Client: Which surface of the target, a helix-turn-helix domain-containing protein from Clostridium, does this antibody Fv cover?

Target: MSKVLFLRRGYAIPQELVADKLGISRKTLRKKEKGEGDFTKSEMIAYTDILKNYDPELTVDEIFFN

Starting Fv: VH: QVQLLESGGGLVQPGGSLRLSCAASGFTISDYAISWVRQAPGKGLEWVSGIVVSLDKTYYADSVKGRFTISRDNSKNTLYLQMNSLRAEDTAVYYCARDPEPDSLDYAFGYWGQGTLVTVSS VL: QSVLTQPPSASGTPGQRVTISCSGSSSIDDDDDVSWYQQLPGTAPKLLIYKNNKRPSGVPDRFSGSKSGTSASLAISGLQSEDEADYYCSAYDDSGNEAVFGGGTKLTVL

Predicted starting complex, target first:
């Protein structure tokens, strides 16, 4: 499981909230979370900003490049 | 070798309480998502509760919310299920079950204990 | 509400191929992962299939999984008497952060 998917599920963050914030469809989000497509830099930054509400110490590198 | 061992089951009256234990060996519980899954006699599997130990996050099925509490003691490598306000429909074998990989929440239970029987009867 | 529907029973004779279906519109869509479990009488469940079609180490290749749209299937080829058991599908329900199990299928080997 990708770290970003683990964190989203672990913090119980709704898919539609993340998809809306990233400007992508829910289906596209699920594919990217499973590694079946790459997040853009702007998507990684937006996703990291969401996750920082739960752990302020998280970084793009920890989530997407670990 | 990964093992999960449930204990604490028994006979209890409606409205009573029990605490179940799930002793883990061969892995560190703080790295995994672990769940309680129950099975009433002659019935199917029902997910009850889960914990993501690394995030200290707990989840409950609607049928047990407010009555059951999952917790852990990392020093004993053990999970607990505190069951309060027990009802006849809580009668079941209770299993603890683990996701196959660390830092994963797939609910693909690759490891199961043998179960402990809880009977709620007046 | 997330519901996974399985037939309550299935049967076959030794050597046949048997399939068991699992369907649900809210817990299974084309991107959701399905798991399958075997439960022999008096024992804990055993994981047979995860991520729709992957077998854990030690599971014979005559067990296979597939998924199409909102429907998943477990296939057992070369049916053997020891395959007589209960079979459950499951999926992650993102809306409730819970596992959902199908009602189970009792497989009889005739």
């Amino acid at each position: 499981m990708s770290k970003v998917l683990f964190l989203r599920r672990g913090y119980a963050i709704p898919q539609e909230l993340v998809a809306d914030k990233l400007g992508i469809s829910r289906k596209t989000l699920r594919k990217k979370e499973k590694g079946e497509g790459d997040f853009t830099k702007s998507e990684m930054i937006a996703y990291t900003d969401i996750l920082k509400n739960y752990d302020p110490e998280l970084t793009v590198d920890e989530i997407f490049f670990n | 070798q990964v093992q999960l061992l449930e204990s604490g089951g028994g006979l209890v009256q409606p409205g009573g309480s029990l605490r179940l234990s799930c002793a883990a060996s061969g892995f560190t519980i703080s790295d995994y998502a672990i769940s309680w899954v129950r099975q009433a006699p002659g019935k199917g599997l029902e997910w009850v509760s889960g914990i993501v130990v690394s995030l200290d996050k707990t989840y409950y099925a609607d049928s047990v919310k407010g009555r059951f509490t999952i917790s852990r003691d990392n020093s004993k490598n053990t999970l607990y299920l505190q069951m309060n306000s027990l009802r006849a429909e809580d009668t079941a074998v209770y299993y603890c079950a683990r996701d196959p990989e660390p830092d994963s929440l797939d609910y693909a239970f690759g490891y199961w204990g043998q179960g402990t029987l809880v009977t709620v009867s007046s | 509400q997330s519901v996974l529907t399985q037939p309550p029973s299935a049967s076959g004779t030794p050597g046949q191929r048997v399939t068991i279906s699992c369907s649900g519109s809210s817990s299974i869509d084309d991107d959701d992962d399905v798991s399958w479990y075997q439960q022999l009488p008096g024992t804990a469940p055993k994981l047979l299939i995860y991520k729709n079609n992957k077998r854990p180490s030690g599971v014979p290749d005559r067990f296979s999984g597939s998924k199409s749209g909102t429907s998943a299937s477990l296939a057992i080829s070369g049916l053997q008497s020891e395959d007589e058991a209960d079979y459950y599908c499951s999926a992650y329900d993102d809306s409730g952060n819970e596992a959902v199990f199908g009602g189970g299928t009792k497989l009889t080997v005739l």

Consultant: A mostly helical, positively charged one. The heavy chain covers Met1, Phe6 and Arg9 through Ala12, while light-chain aspartates meet Arg8, Lys27, Arg30 and Lys34. Numbering is sequential along each chain. All structures and outcomes here are model predictions, not measurements. Each variant is compared with the template, the best design so far.

Client: What about heavy L105K + light D31E? Leu105 in CDR-H3 packs against target Arg9 and hydrogen-bonds to it through its backbone. Asp31 in CDR-L1 touches target Arg30 and makes a backbone hydrogen bond to Lys34.

Consultant: The pair is predicted to destabilize the complex greatly, leaving no reliable binding mode. Lysine may be repelled by Arg9, but the two mutations cannot be separated here.

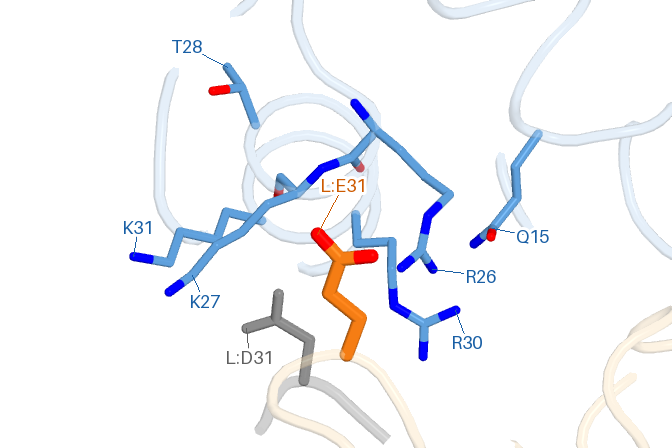
Light D31E overlaid on the template's pose near target Arg30, with the old side chain gray, the new one orange and target residues blue. The close-ups each come from a single predicted structure, whose polar contacts are dashed; some don't hold up in repeat predictions, and the text doesn't count them.

Client: And heavy V52Y? This CDR-H2 valine rests against target Phe6.

Consultant: That is predicted to destabilize the complex. Tyrosine still touches Phe6 and heavy Tyr59 gains contact with target Gly10, but heavy Asp106 leaves target Met1. The larger ring may shift neighboring loops.

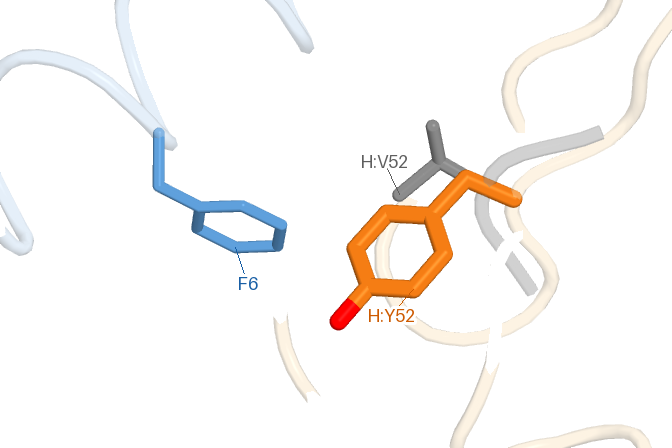
Heavy V52Y beside target Phe6.

Client: How about heavy S54N + light Y92V? Ser54 in CDR-H2 grazes target Phe6, and Tyr92 in CDR-L3 lies against Arg9.

Consultant: Strong destabilization is predicted, with no dependable pose. Valine lacks a ring to cradle arginine, which may matter, though the asparagine could also contribute.

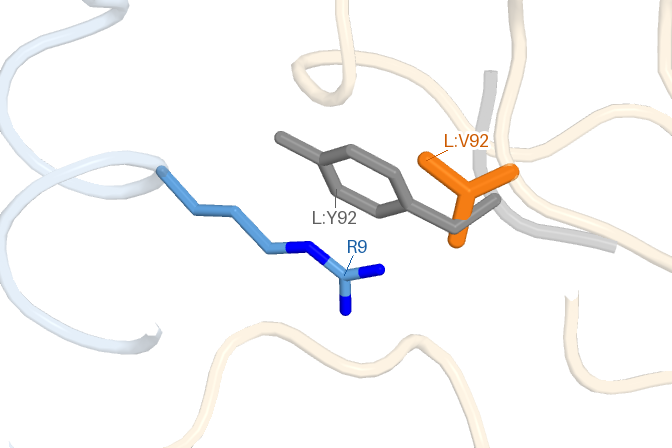
Light Y92V overlaid on the template's pose beside target Arg9.

Client: Does heavy L105E, putting an acid in place of the leucine on target Arg9, change things?

Consultant: It is predicted to destabilize the complex severely, and the Fv finds no convincing placement. Charge pairing looks attractive, but this spot probably needs nonpolar packing along the arginine.

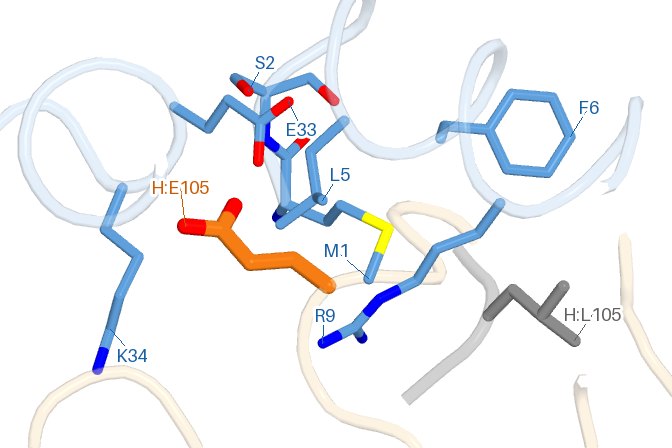
Heavy L105E overlaid on the template's pose near target Phe6 and Arg9.

Client: What of heavy P100K? This CDR-H3 proline has no lasting target contact.

Consultant: It is predicted to stabilize the complex and becomes the template. Lysine makes no lasting contact either, although heavy Tyr59 now packs against target Gly10. Removing proline might let the loop settle differently.

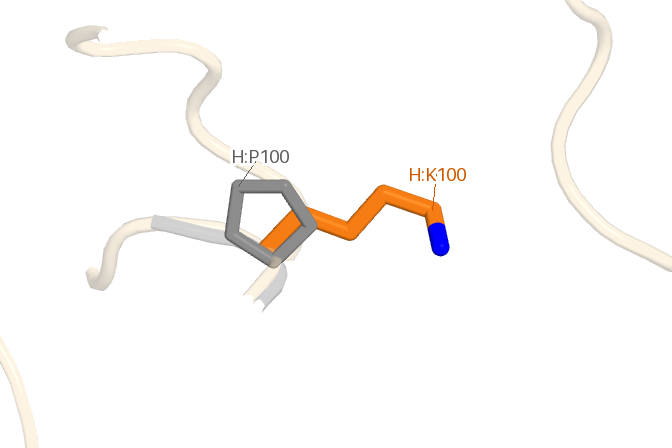
Heavy P100K, with no target residue near enough to show.

Client: And heavy P102E, at another CDR-H3 proline lacking regular target contact?

Consultant: Here the prediction is a large destabilization. Glutamate also stays off the target, so contacts do not explain it. This proline may maintain the loop's shape.

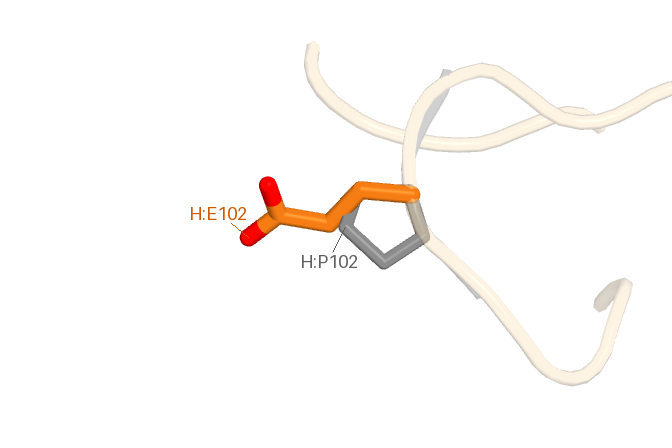
Heavy P102E, with no target residue near enough to show.

Client: What happens with heavy D103L + light Y92K? Asp103 in CDR-H3 touches target Phe6, and Tyr92 touches Arg9.

Consultant: Together they are predicted to destabilize the complex greatly, and no trustworthy pose emerges. Leucine would seem to suit phenylalanine, whereas lysine brings like charge toward Arg9, but this pair alone cannot apportion the effect.

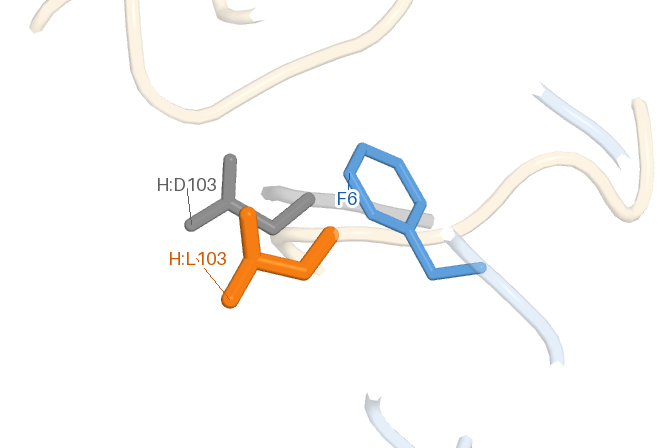
Heavy D103L beside target Phe6.

Client: How does light D33F fare? This CDR-L1 aspartate forms a salt bridge with target Lys34.

Consultant: Predicted stability is about unchanged, and the template stays. Phenylalanine lies against Lys34, so packing on the lysine's carbon chain may compensate for the lost charge pair.

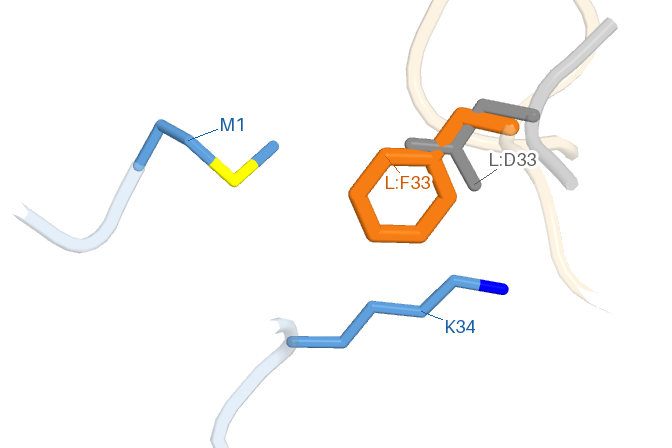
Light D33F near target Met1 and Lys34.

Client: And light Y92K alone, replacing the ring against target Arg9?

Consultant: It is predicted to destabilize the complex sharply, again without a reliable pose. It could therefore account for the earlier pair's result, leaving heavy D103L unresolved. Losing the ring is a likely cause, perhaps compounded by repulsion.

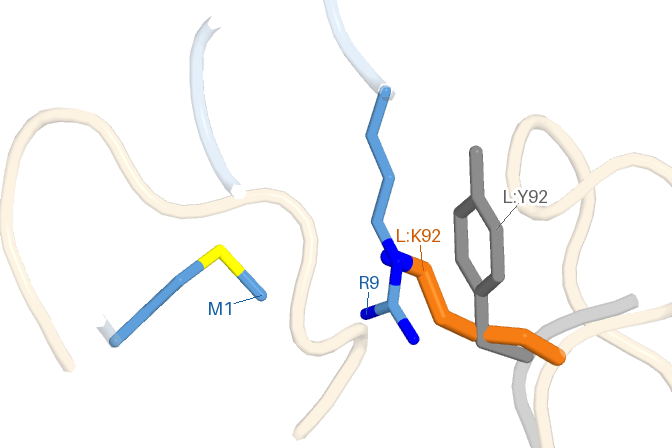
Light Y92K overlaid on the template's pose near target Met1 and Arg9.

Client: What about heavy S104M? This CDR-H3 serine only brushes target Met1 and Phe6.

Consultant: The mutation is predicted to destabilize the complex. Methionine reaches target Ser2, and heavy Leu55 gains packing on Tyr11. These gains do not explain the result, though a small residue may fit the loop better.

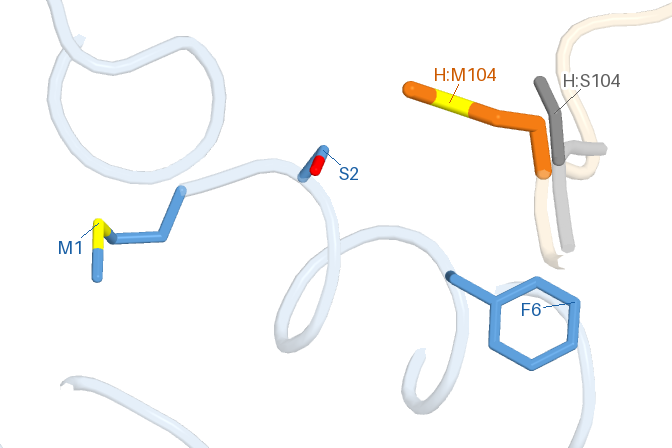
Heavy S104M near target Met1, Ser2 and Phe6.

Client: Would heavy L105Y differ from the leucine that packs and hydrogen-bonds at target Arg9?

Consultant: Major destabilization is predicted, with the pose uncertain. Considering the lysine and glutamate variants too, leucine's size and nonpolar character both seem to matter.

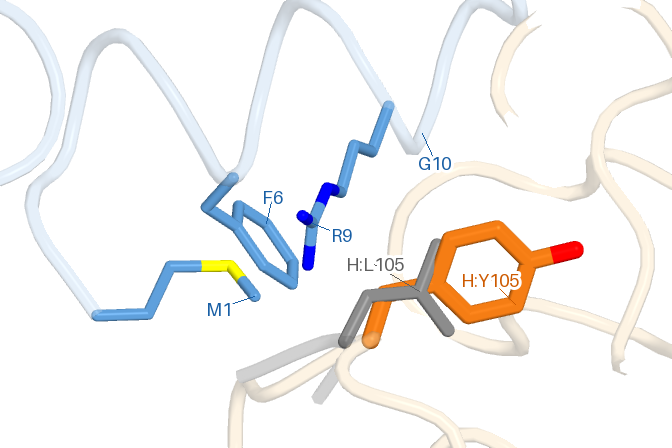
Heavy L105Y near target Met1, Phe6, Arg9 and Gly10.

Client: And heavy G110D, at a CDR-H3 glycine with no consistent target contact?

Consultant: That is predicted to destabilize the complex greatly, leaving no credible pose. The cause is presumably indirect, since the loop's base may lack room for a charged side chain.

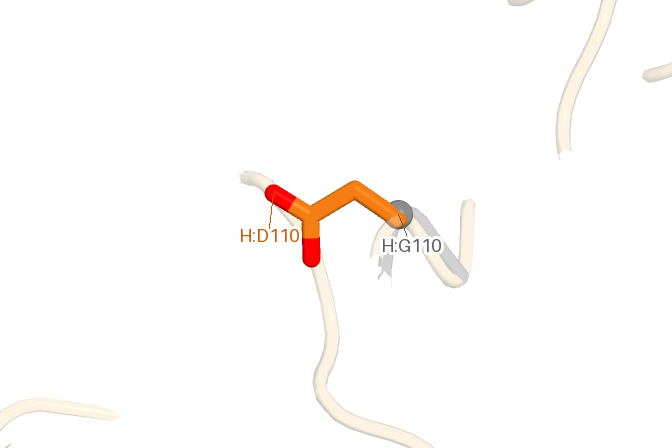
Heavy G110D overlaid on the template's pose, with no target residue near enough to show.

Client: How about light D29Q + Y92E? In the template, Asp29 in CDR-L1 salt-bridges target Arg30, and Tyr92 lies on Arg9.

Consultant: A large destabilization is predicted, and placement becomes unreliable. Losing the bridge may contribute. Still, every variant lacking Tyr92 fares similarly whatever the charge, suggesting the ring matters.

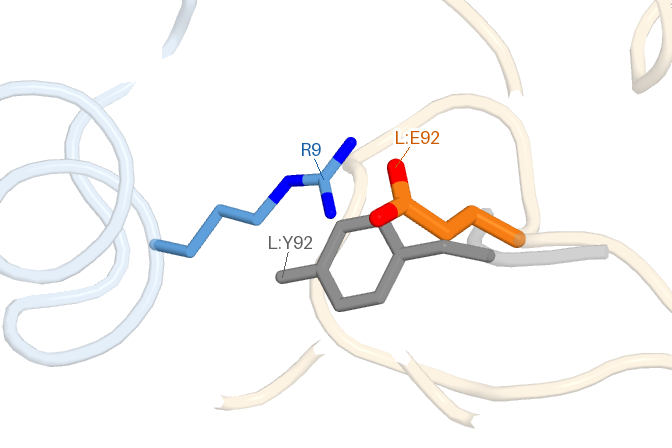
Light Y92E overlaid on the template's pose beside target Arg9.

Client: What does light D94T do? This CDR-L3 aspartate pairs with target Arg8 and touches Gln15.

Consultant: It is predicted to destabilize the complex. Threonine holds neither contact. Light Asp31 gains a backbone hydrogen bond to target Arg30 and no longer sits close to the like-charged Glu36, but light Asp29 loses its Arg30 bridge. Arg8 apparently favors an acidic partner.

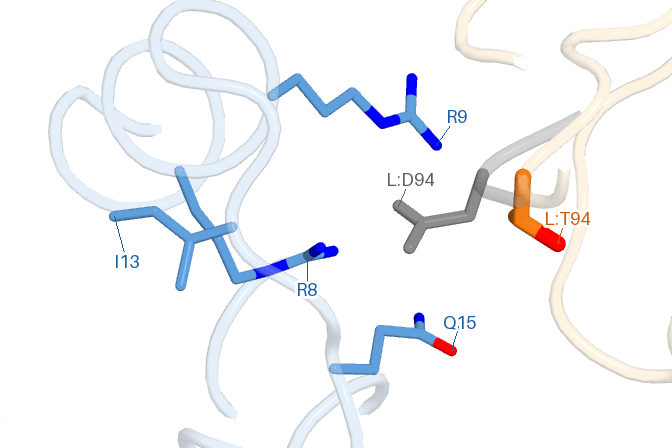
Light D94T near target Arg8 and Gln15.

Client: And light N97T? In the template, this CDR-L3 asparagine hydrogen-bonds to the backbone of target Arg9 and touches Ala12.

Consultant: Destabilization is predicted. Threonine keeps only the Ala12 contact, and light Gly96 makes a backbone hydrogen bond to Arg9 instead. The bridges from heavy Asp106 to Arg9 and light Asp29 to Arg30 disappear. Threonine may be too short to replace the amide.

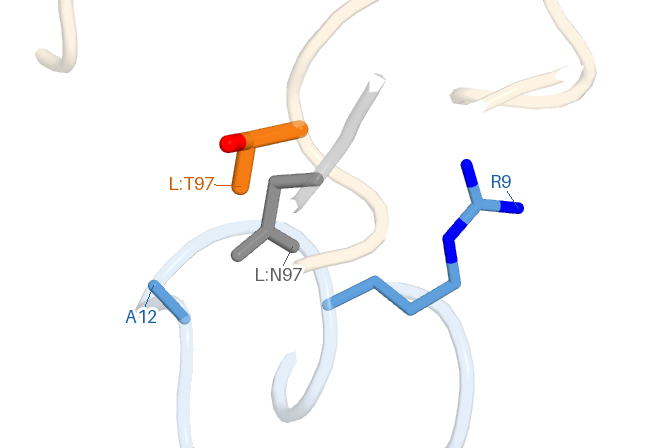
Light N97T beside target Arg9 and Ala12.

Client: What about heavy D106L? This CDR-H3 aspartate touches target Met1 and salt-bridges Arg9.

Consultant: It is predicted to stabilize the complex and joins P100K in the template. Leucine gives up the bridge but stays against Met1. Heavy Ser104 now packs there too, and heavy Leu55 reaches target Leu7, while heavy Asp103 leaves Phe6. Nonpolar packing around methionine seems worth more than this charge pair.

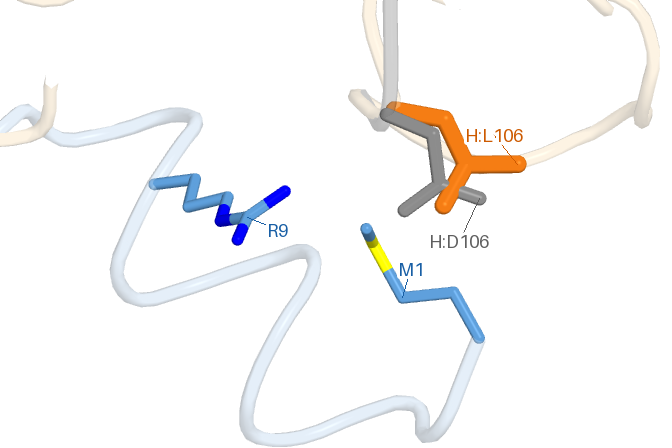
Heavy D106L beside target Met1 and Arg9.

Client: And heavy K57R + light D93L? Lys57 in CDR-H2 rests on target Tyr11, while Asp93 in CDR-L3 has no persistent target contact.

Consultant: The pair is predicted to stabilize the complex, and both carry forward. Arginine keeps the Tyr11 packing and hydrogen-bonds to the backbones of Gly10 and Tyr11, while leucine stays off the target. Heavy Leu55 gains packing on Tyr11, and light Asp29 on Arg30. Arginine's extra hydrogen-bond donors offer a plausible explanation, but neither mutation is isolated.

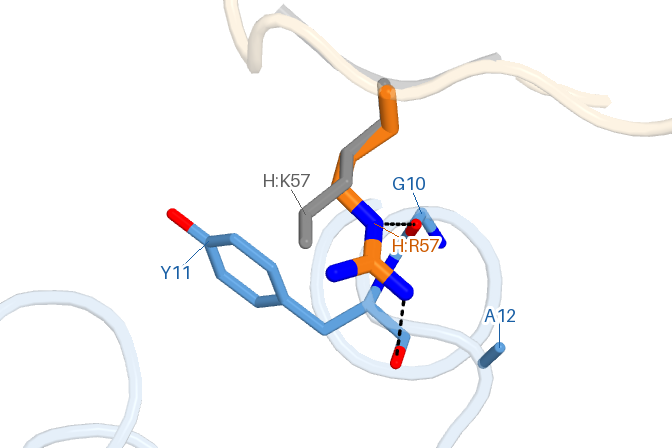
Heavy K57R near target Gly10, Tyr11 and Ala12.

Client: Which design comes out best?

Consultant: The one with heavy K57R + P100K + D106L and light D93L. Its complex is predicted to be far more stable than the starting one, with a confidently modelled interface.

Final Fv: VH: QVQLLESGGGLVQPGGSLRLSCAASGFTISDYAISWVRQAPGKGLEWVSGIVVSLDRTYYADSVKGRFTISRDNSKNTLYLQMNSLRAEDTAVYYCARDKEPDSLLYAFGYWGQGTLVTVSS VL: QSVLTQPPSASGTPGQRVTISCSGSSSIDDDDDVSWYQQLPGTAPKLLIYKNNKRPSGVPDRFSGSKSGTSASLAISGLQSEDEADYYCSAYLDSGNEAVFGGGTKLTVL

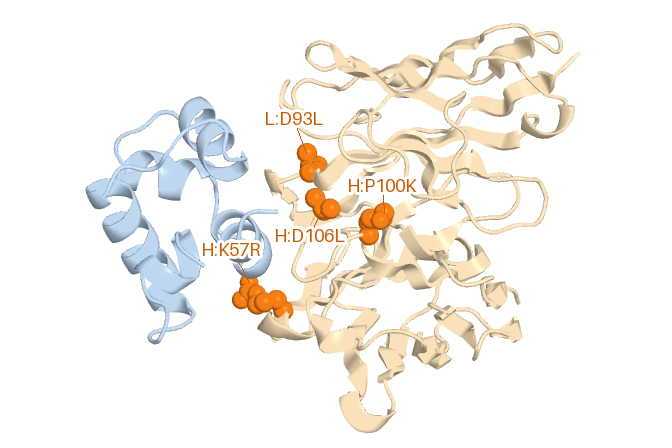
The final complex, with the target pale blue, the binder pale orange and the changed side chains as orange spheres.

Client: So what does this target want from a binder?

Consultant: The predictions favor surrounding target Arg9 with heavy Leu105 and the ring of light Tyr92, with the amide of light Asn97 nearby. Target Met1, Phe6 and Leu7 suit aliphatic partners, here heavy Leu106, Val52 and Leu55. The backbone at Gly10 and Tyr11 takes hydrogen bonds from donors such as heavy Arg57 and Tyr59. Light-chain acids suit the basic residues: Asp94 for Arg8, and Asp29 through Asp31 for Arg26, Lys27 and Arg30. Target Lys34 accepts either aspartate or phenylalanine at light 33.

The predictions disfavor charges at heavy 105 or light 92, bulkier residues at heavy 52, 104 or 105, and acids replacing heavy Pro102 or Gly110, even though those two lie off the interface.